# Fitting a nanobody to Gar1

A lone tryptophan sits among the strands and loops of our binding site on Gar1, an H/ACA RNA-protein complex protein from Sulfolobaceae. The binder is a 121-residue nanobody.

Target sequence: MRSTKTIPIGEFESLVLGDKWLIRADSNFDYAKNDPSGLVLLDKNQRRVAKVLDVLGNVSKPYLLAEPMASIPSGKIFLEIPQRKHSRKNRR

Starting nanobody: EVQLVESGGGVVQPGGSLRLSCAASGFTFSTFNMYWYRQAAGIERELIASISTGGIAQYVDSVKGRFTISRDNSENTMYLQMNSLRAEDTGLYYCAASKFDLSSGGIRKYWGQGTLVTVSS

Backbone model:
Amino acid sequence: MRSTKTIPIGEFESLVLGDKWLIRADSNFDYAKNDPSGLVLLDKNQRRVAKVLDVLGNVSKPYLLAEPMASIPSGKIFLEIPQRKHSRKNRR
Amino acid sequence: EVQLVESGGGVVQPGGSLRLSCAASGFTFSTFNMYWYRQAAGIERELIASISTGGIAQYVDSVKGRFTISRDNSENTMYLQMNSLRAEDTGLYYCAASKFDLSSGGIRKYWGQGTLVTVSS
Repeated sequence: MRSTKTIPIGEFESLVLGDKWLIRADSNFDYAKNDPSGLVLLDKNQRRVAKVLDVLGNVSKPYLLAEPMASIPSGKIFLEIPQRKHSRKNRR
Repeated sequence: EVQLVESGGGVVQPGGSLRLSCAASGFTFSTFNMYWYRQAAGIERELIASISTGGIAQYVDSVKGRFTISRDNSENTMYLQMNSLRAEDTGLYYCAASKFDLSSGGIRKYWGQGTLVTVSS
């Protein structure tokens, strides 16, 4: 059985743009090397709760803009990392 | 001076109802998203409900269907109607307000001092 890698990324901070979520990023995730747009956010029970639309804020206080898919989680939020992308190499 | 003042807390029996209010001053209420948080003894403060500037409500699962958040921009007041109260709803209930500032990339967030809700049999 292959498990999906997940990393803690932050917590719900605020609503924005009507009903979208702003997640306060509080992990060591390297946004300069990795664009999390399009990736899924999970609650502490591994349920899918949102999709990342963009990274916002300034260099010292990054936020994730997210499209909700479920109820607001009341704790730590995790980023789901697709493990099968390793089999494709970008040679450009 | 920014203030958020909660009221309406008290002691109630399980199954009962309470209505909390949060009176806001010192900022343009209609442009802020509003929130209720609660903190039980020995537990970190948790978000329970939110309402956008346009009145769109969202809830955490534990209160969905029992609590209703609302706002009245003409009165600069947010409300939380709490029905079917349970012992686990006991705690200090905080009002919060936020606005995201696109020009600075930061968040302006304000907090109230809390109002105590005790659900006891």

Every structure and binding outcome here is computed rather than measured. Numbering runs sequentially along each chain, without an antibody scheme. Replacements are always in the nanobody, and each step builds on the running best, initially the starting design.

## The rim and the strand edge

Q: Binder I56, in CDR2, rests against target D19. If the running best acquires I56→F, which way does binding move?

A: Downward, the prediction says. No reliable pose emerges, though the rigid ring may be too bulky here.

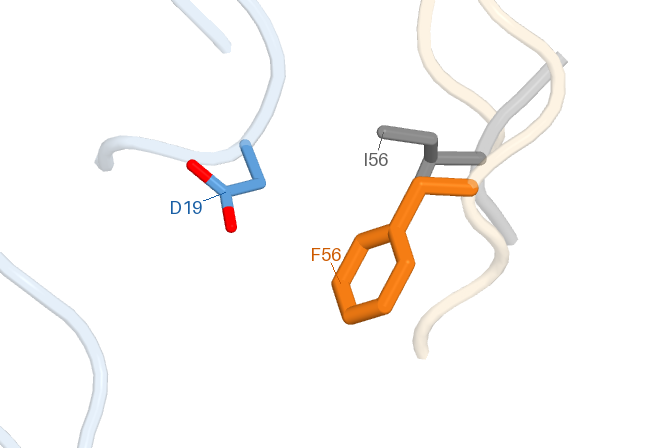
I56→F beside target D19, with the old side chain gray, the new one orange and the target blue. Dashes in these pictures mark polar contacts in a single prediction; some don't hold up in repeat predictions, and the text doesn't count them.

Q: Binder N33, in CDR1, touches target L15 and hydrogen-bonds to its backbone. Assume N33→M is introduced. Is binding predicted to drop?

A: Yes, steeply, with no convincing pose. Methionine's side chain cannot replace that hydrogen bond, which is the likely cost.

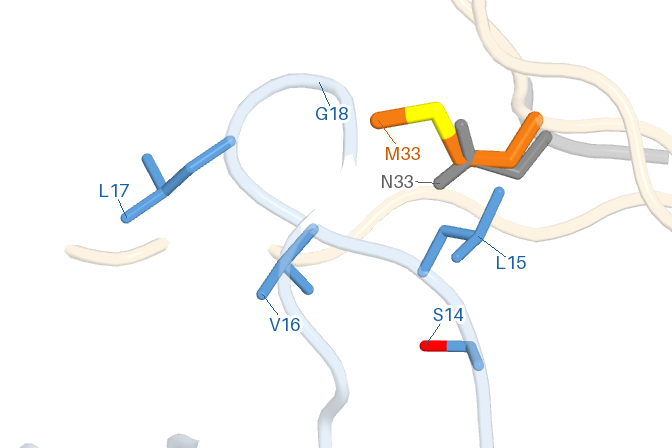
N33→M beside target S14 through G18.

Q: Binder K109, in CDR3, holds target E13 by a salt bridge and a hydrogen bond to its backbone. Would K109→H tighten or loosen the grip?

A: Loosen it greatly, in a prediction that leaves the pose uncertain. Histidine, shorter and mostly uncharged, probably cannot do lysine's double job.

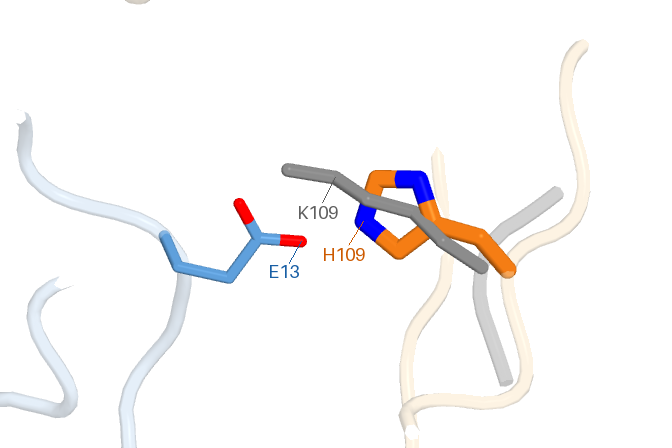
K109→H beside target E13.

Q: N33 engages target L15, while binder Q58 touches target I72 and hydrogen-bonds to the tryptophan, W21, and the D19 backbone. Does N33→W with Q58→Y improve binding, or is it a liability?

A: It's a major predicted liability, with no dependable pose. Large rings may disrupt the amides' bonds, but the blame cannot be divided.

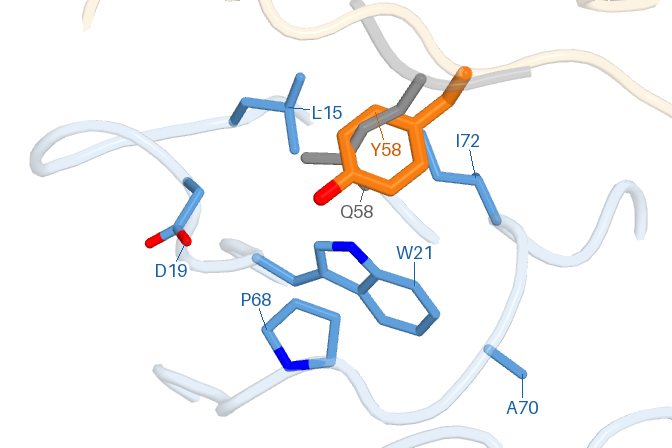
Q58→Y among target L15, D19, W21 and I72.

## The hydrophobic patch and its polar neighbours

Q: Binder L102, in CDR3, makes no lasting contact with Gar1. Does L102→F raise, lower or preserve binding?

A: It raises predicted binding and joins the running best. F102 lies against target V16, L17 and L56, suggesting that the ring reaches a greasy patch that leucine misses. Binder S52 also meets target G18, while binder Y35 and S98 lose hydrogen bonds to target S14.

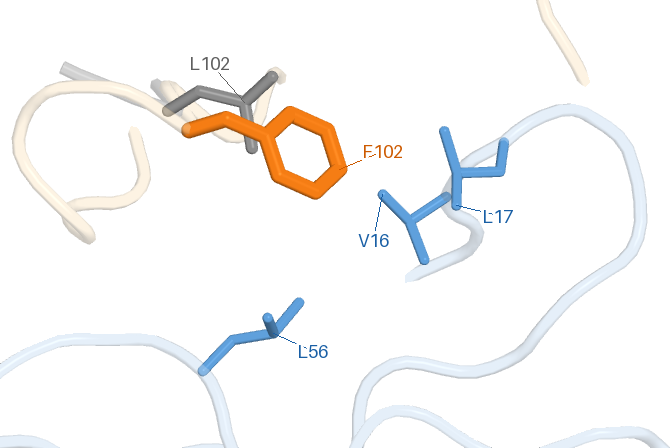
L102→F beside target V16, L17 and L56.

Q: Q58 bonds to target D19 and W21, and F102 covers that patch. Does a variant with Q58→M and F102→L outperform the running best?

A: No, it is predicted to underperform badly, without a settled pose. Giving up both the amide and the ring plausibly weakens separate parts of the interface.

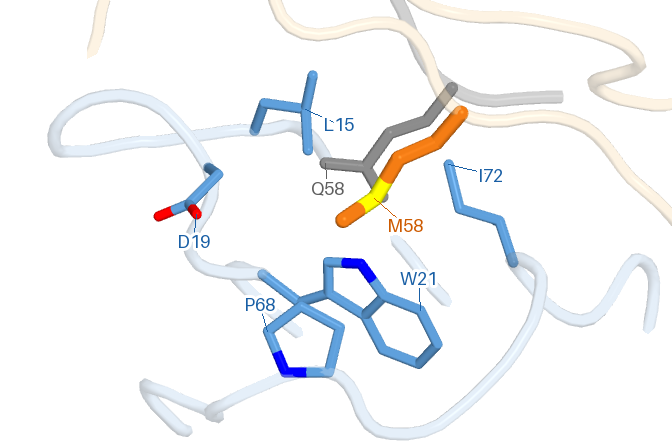
Q58→M among target D19, W21 and I72.

Q: Binder Y35 leans on target F12 and S14 and bonds to the L15 backbone, while F102 covers the patch. If the running best acquires Y35→H and F102→A, where does binding go?

A: Sharply downward, by prediction, and the pose is unclear. Both side chains shrink, probably leaving target surface uncovered.

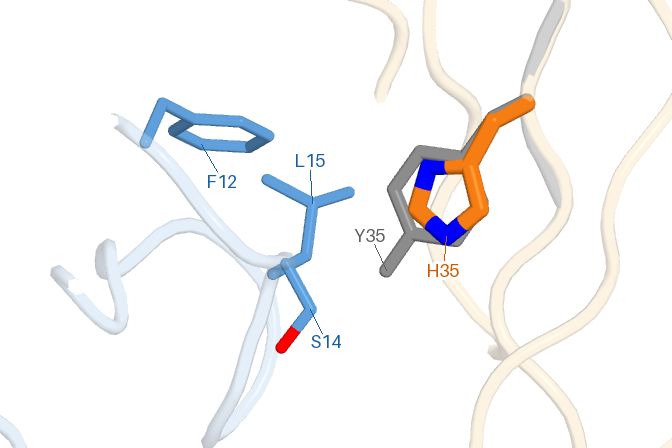
Y35→H, laid onto the earlier design's pose, beside target F12, S14 and L15.

Q: Binder Y59 only grazes target S71 and I72, while K109 pairs with target E13. Assume Y59→L and K109→D are introduced. Is binding predicted to drop?

A: Yes, heavily, and no trustworthy pose remains. Repulsion between D109 and E13 is a natural suspect, although L59 may contribute.

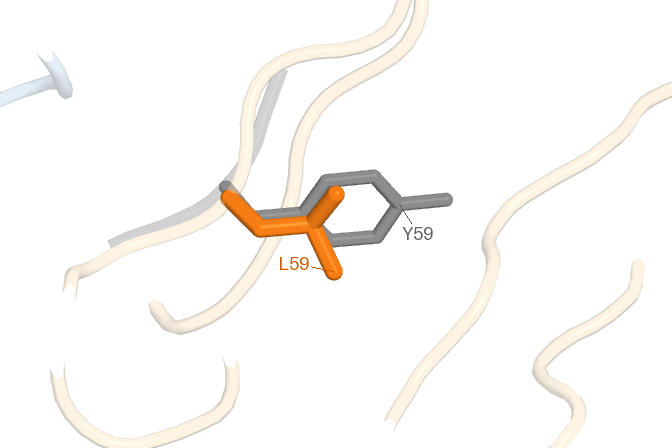
Y59→L, with no target residue close enough to draw.

## Around target S14 and G18

Q: Binder G54 has no stable contact, and S98 just brushes target S14. Would G54→V with S98→D tighten or loosen the grip?

A: Neither, likely: predicted binding is about level, so the running best stands. V54 touches target G18, S52 bonds to the G18 backbone, and D98 bonds to S14. The contacts don't explain why these additions bring no gain.

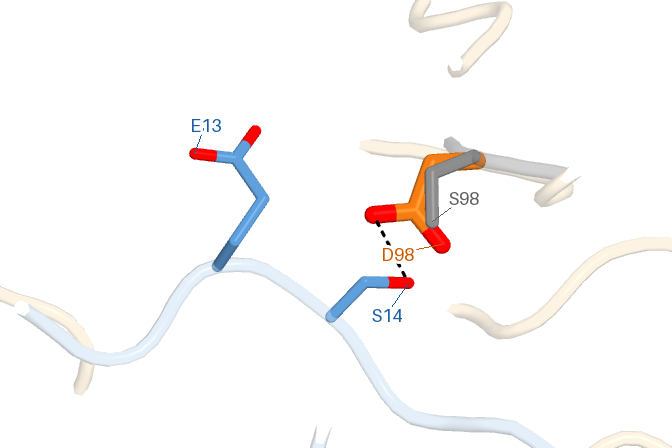
S98→D beside target E13 and S14.

Q: Q58 bonds to target D19 and W21, and S98 skims target S14. Does Q58→M with S98→D improve binding, or is it a liability?

A: It's a predicted liability. M58 nestles among target L15, D19, W21, P68 and I72 without glutamine's hydrogen bonds. D98 bonds to S14 but sits near the like-charged E13, and binder F100 loses touch with target L56. New hydrogen bonds from binder Y35, S52 and Y59 apparently fail to compensate.

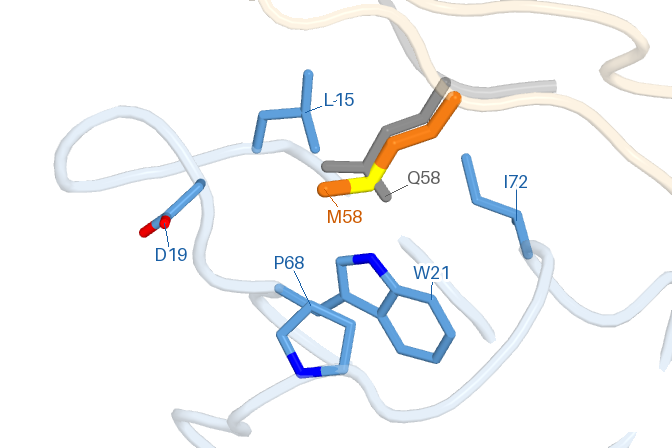
Q58→M among target L15, D19, W21, P68 and I72.

Q: Y59 lightly touches target S71 and I72, and F102 covers the hydrophobic patch. Does Y59→H with F102→L raise, lower or preserve binding?

A: It lowers predicted binding. H59 remains marginal, L102 leaves the patch, and Q58 loses its bond to D19. Bonds to S14 return, so much of the earlier L102→F shift reverses, making the missing ring the likelier cause.

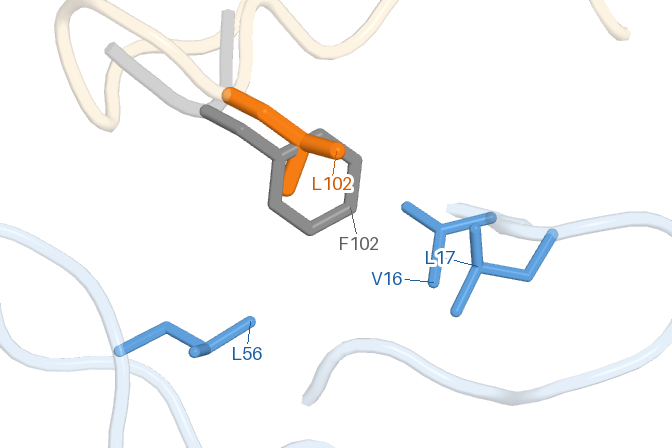
F102→L beside target V16, L17 and L56.

Q: Binder S52 sits against target G18. Does the S52→R variant outperform the running best?

A: No, its predicted binding is far weaker. There is no firm pose to inspect, but arginine may be too large so near the target's loop.

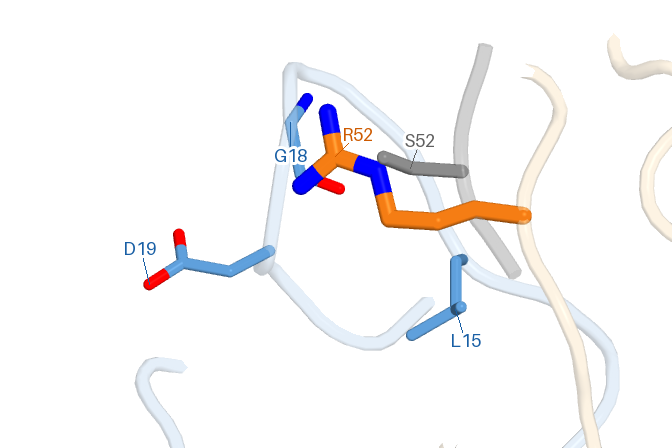
S52→R beside target L15, G18 and D19.

## CDR3 and the strand face

Q: S98 hardly reaches target S14, and binder G106 has no regular partner. If the running best acquires S98→D and G106→E, which way does binding move?

A: Upward, the prediction says, and both are carried forward. D98 bonds to S14 despite nearby E13, and E106 forms a salt bridge with target K61. Y35 regains its S14 bond, and Y59 bonds backbone to backbone with target I72. Earlier pairs containing D98 bring no gain, which hints at a role for E106, but neither replacement is tested alone.

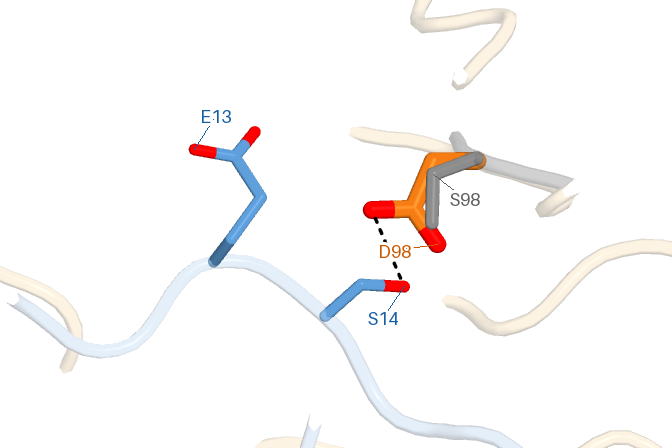
S98→D beside target E13 and S14.

Q: N33 and Y35 both bond to the target's L15 backbone, and Y35 also engages F12 and S14. Assume N33→V and Y35→W are introduced. Is binding predicted to drop?

A: Yes, by a wide margin, leaving the pose unresolved. Losing the amide and the hydroxyl probably undoes the hold on the strand.

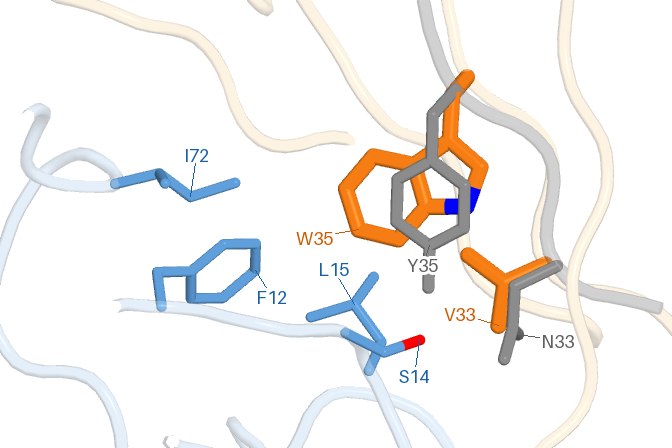
Y35→W and N33→V beside target F12, S14, L15 and I72.

Q: F102 now rests on target V16 and L17. Would F102→V tighten or loosen the grip?

A: Loosen it greatly, as modelled. V102 keeps no persistent contact. Like leucine, valine is hydrophobic but seems to lack the reach.

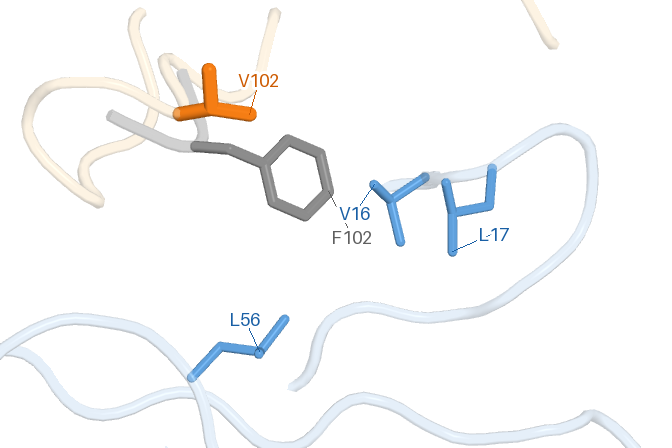
F102→V beside target V16, L17 and L56.

Q: Binder T28 has no consistent contact, while I107 presses on target E13, L22 and Y63. Does T28→I with I107→L improve binding, or is it a liability?

A: It improves predicted binding, and both enter the running best. I28 still lacks a steady partner, while L107 touches E13 and S14, leaving L22 and Y63. Leucine may fit the strand better, but the contacts don't clearly explain the gain.

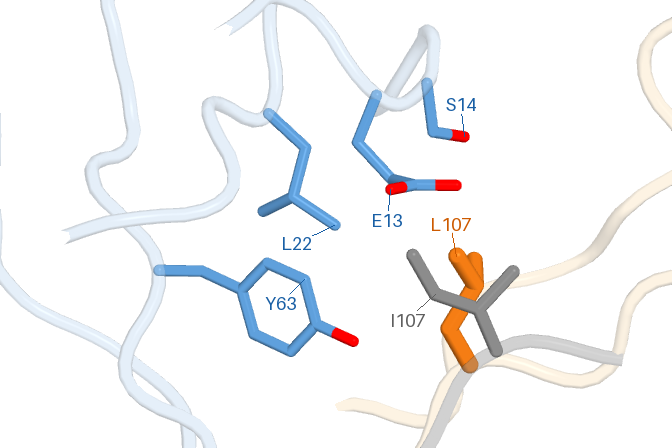
I107→L among target E13, S14, L22 and Y63.

Q: Y35 hydrogen-bonds to target S14 and L15, and Q58 to target D19 and W21. Does Y35→F with Q58→I raise, lower or preserve binding?

A: It lowers predicted binding severely, with no credible pose. Neither new side chain can make those hydrogen bonds, which probably explains the loss.

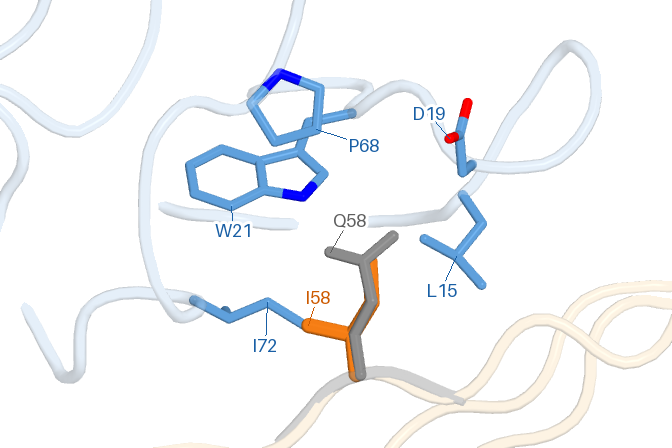
Q58→I, laid onto the earlier design's pose, among target D19, W21 and I72.

## The whole interface

The best design carries T28→I, S98→D, L102→F, G106→E and I107→L. It is predicted to bind far better than the start, with moderate confidence in the modelled interface.

Final sequence: EVQLVESGGGVVQPGGSLRLSCAASGFIFSTFNMYWYRQAAGIERELIASISTGGIAQYVDSVKGRFTISRDNSENTMYLQMNSLRAEDTGLYYCAADKFDFSSGELRKYWGQGTLVTVSS

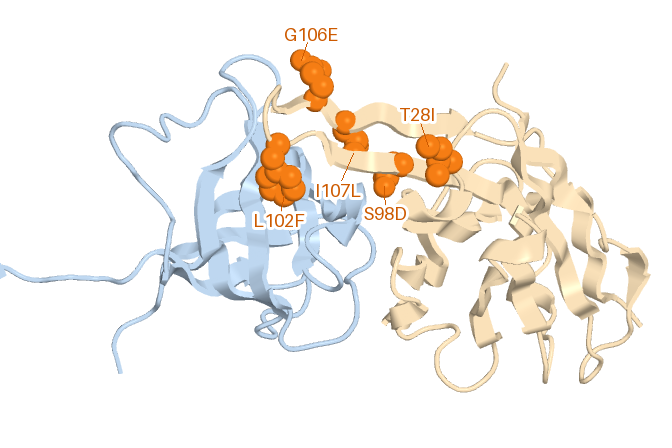
The final complex, with Gar1 pale blue, the nanobody pale orange and side chains that differ from the start as orange spheres.

What does Gar1 want from a binder? The predictions favor polar partners along its strand: asparagine at binder position 33 and tyrosine at 35 for the target's L15 backbone, and lysine at 109 for target E13. They also favor glutamine at 58 for target D19 and W21, though positions 35 and 58 only change alongside others. The clearest gain is phenylalanine at 102, which joins binder F100 on the hydrophobic patch around target V16 and L56.

Acidic side chains at 98 and 106 are favored as a pair, although the salt bridge to target K61 is absent from the final model. I28 and L107 likewise share their credit. The predictions argue against extra bulk at 52 or 56, smaller side chains at 102, losing the positive charge at 109, and trading the hydrogen bonds at 33, 35 and 58 for hydrophobic contact.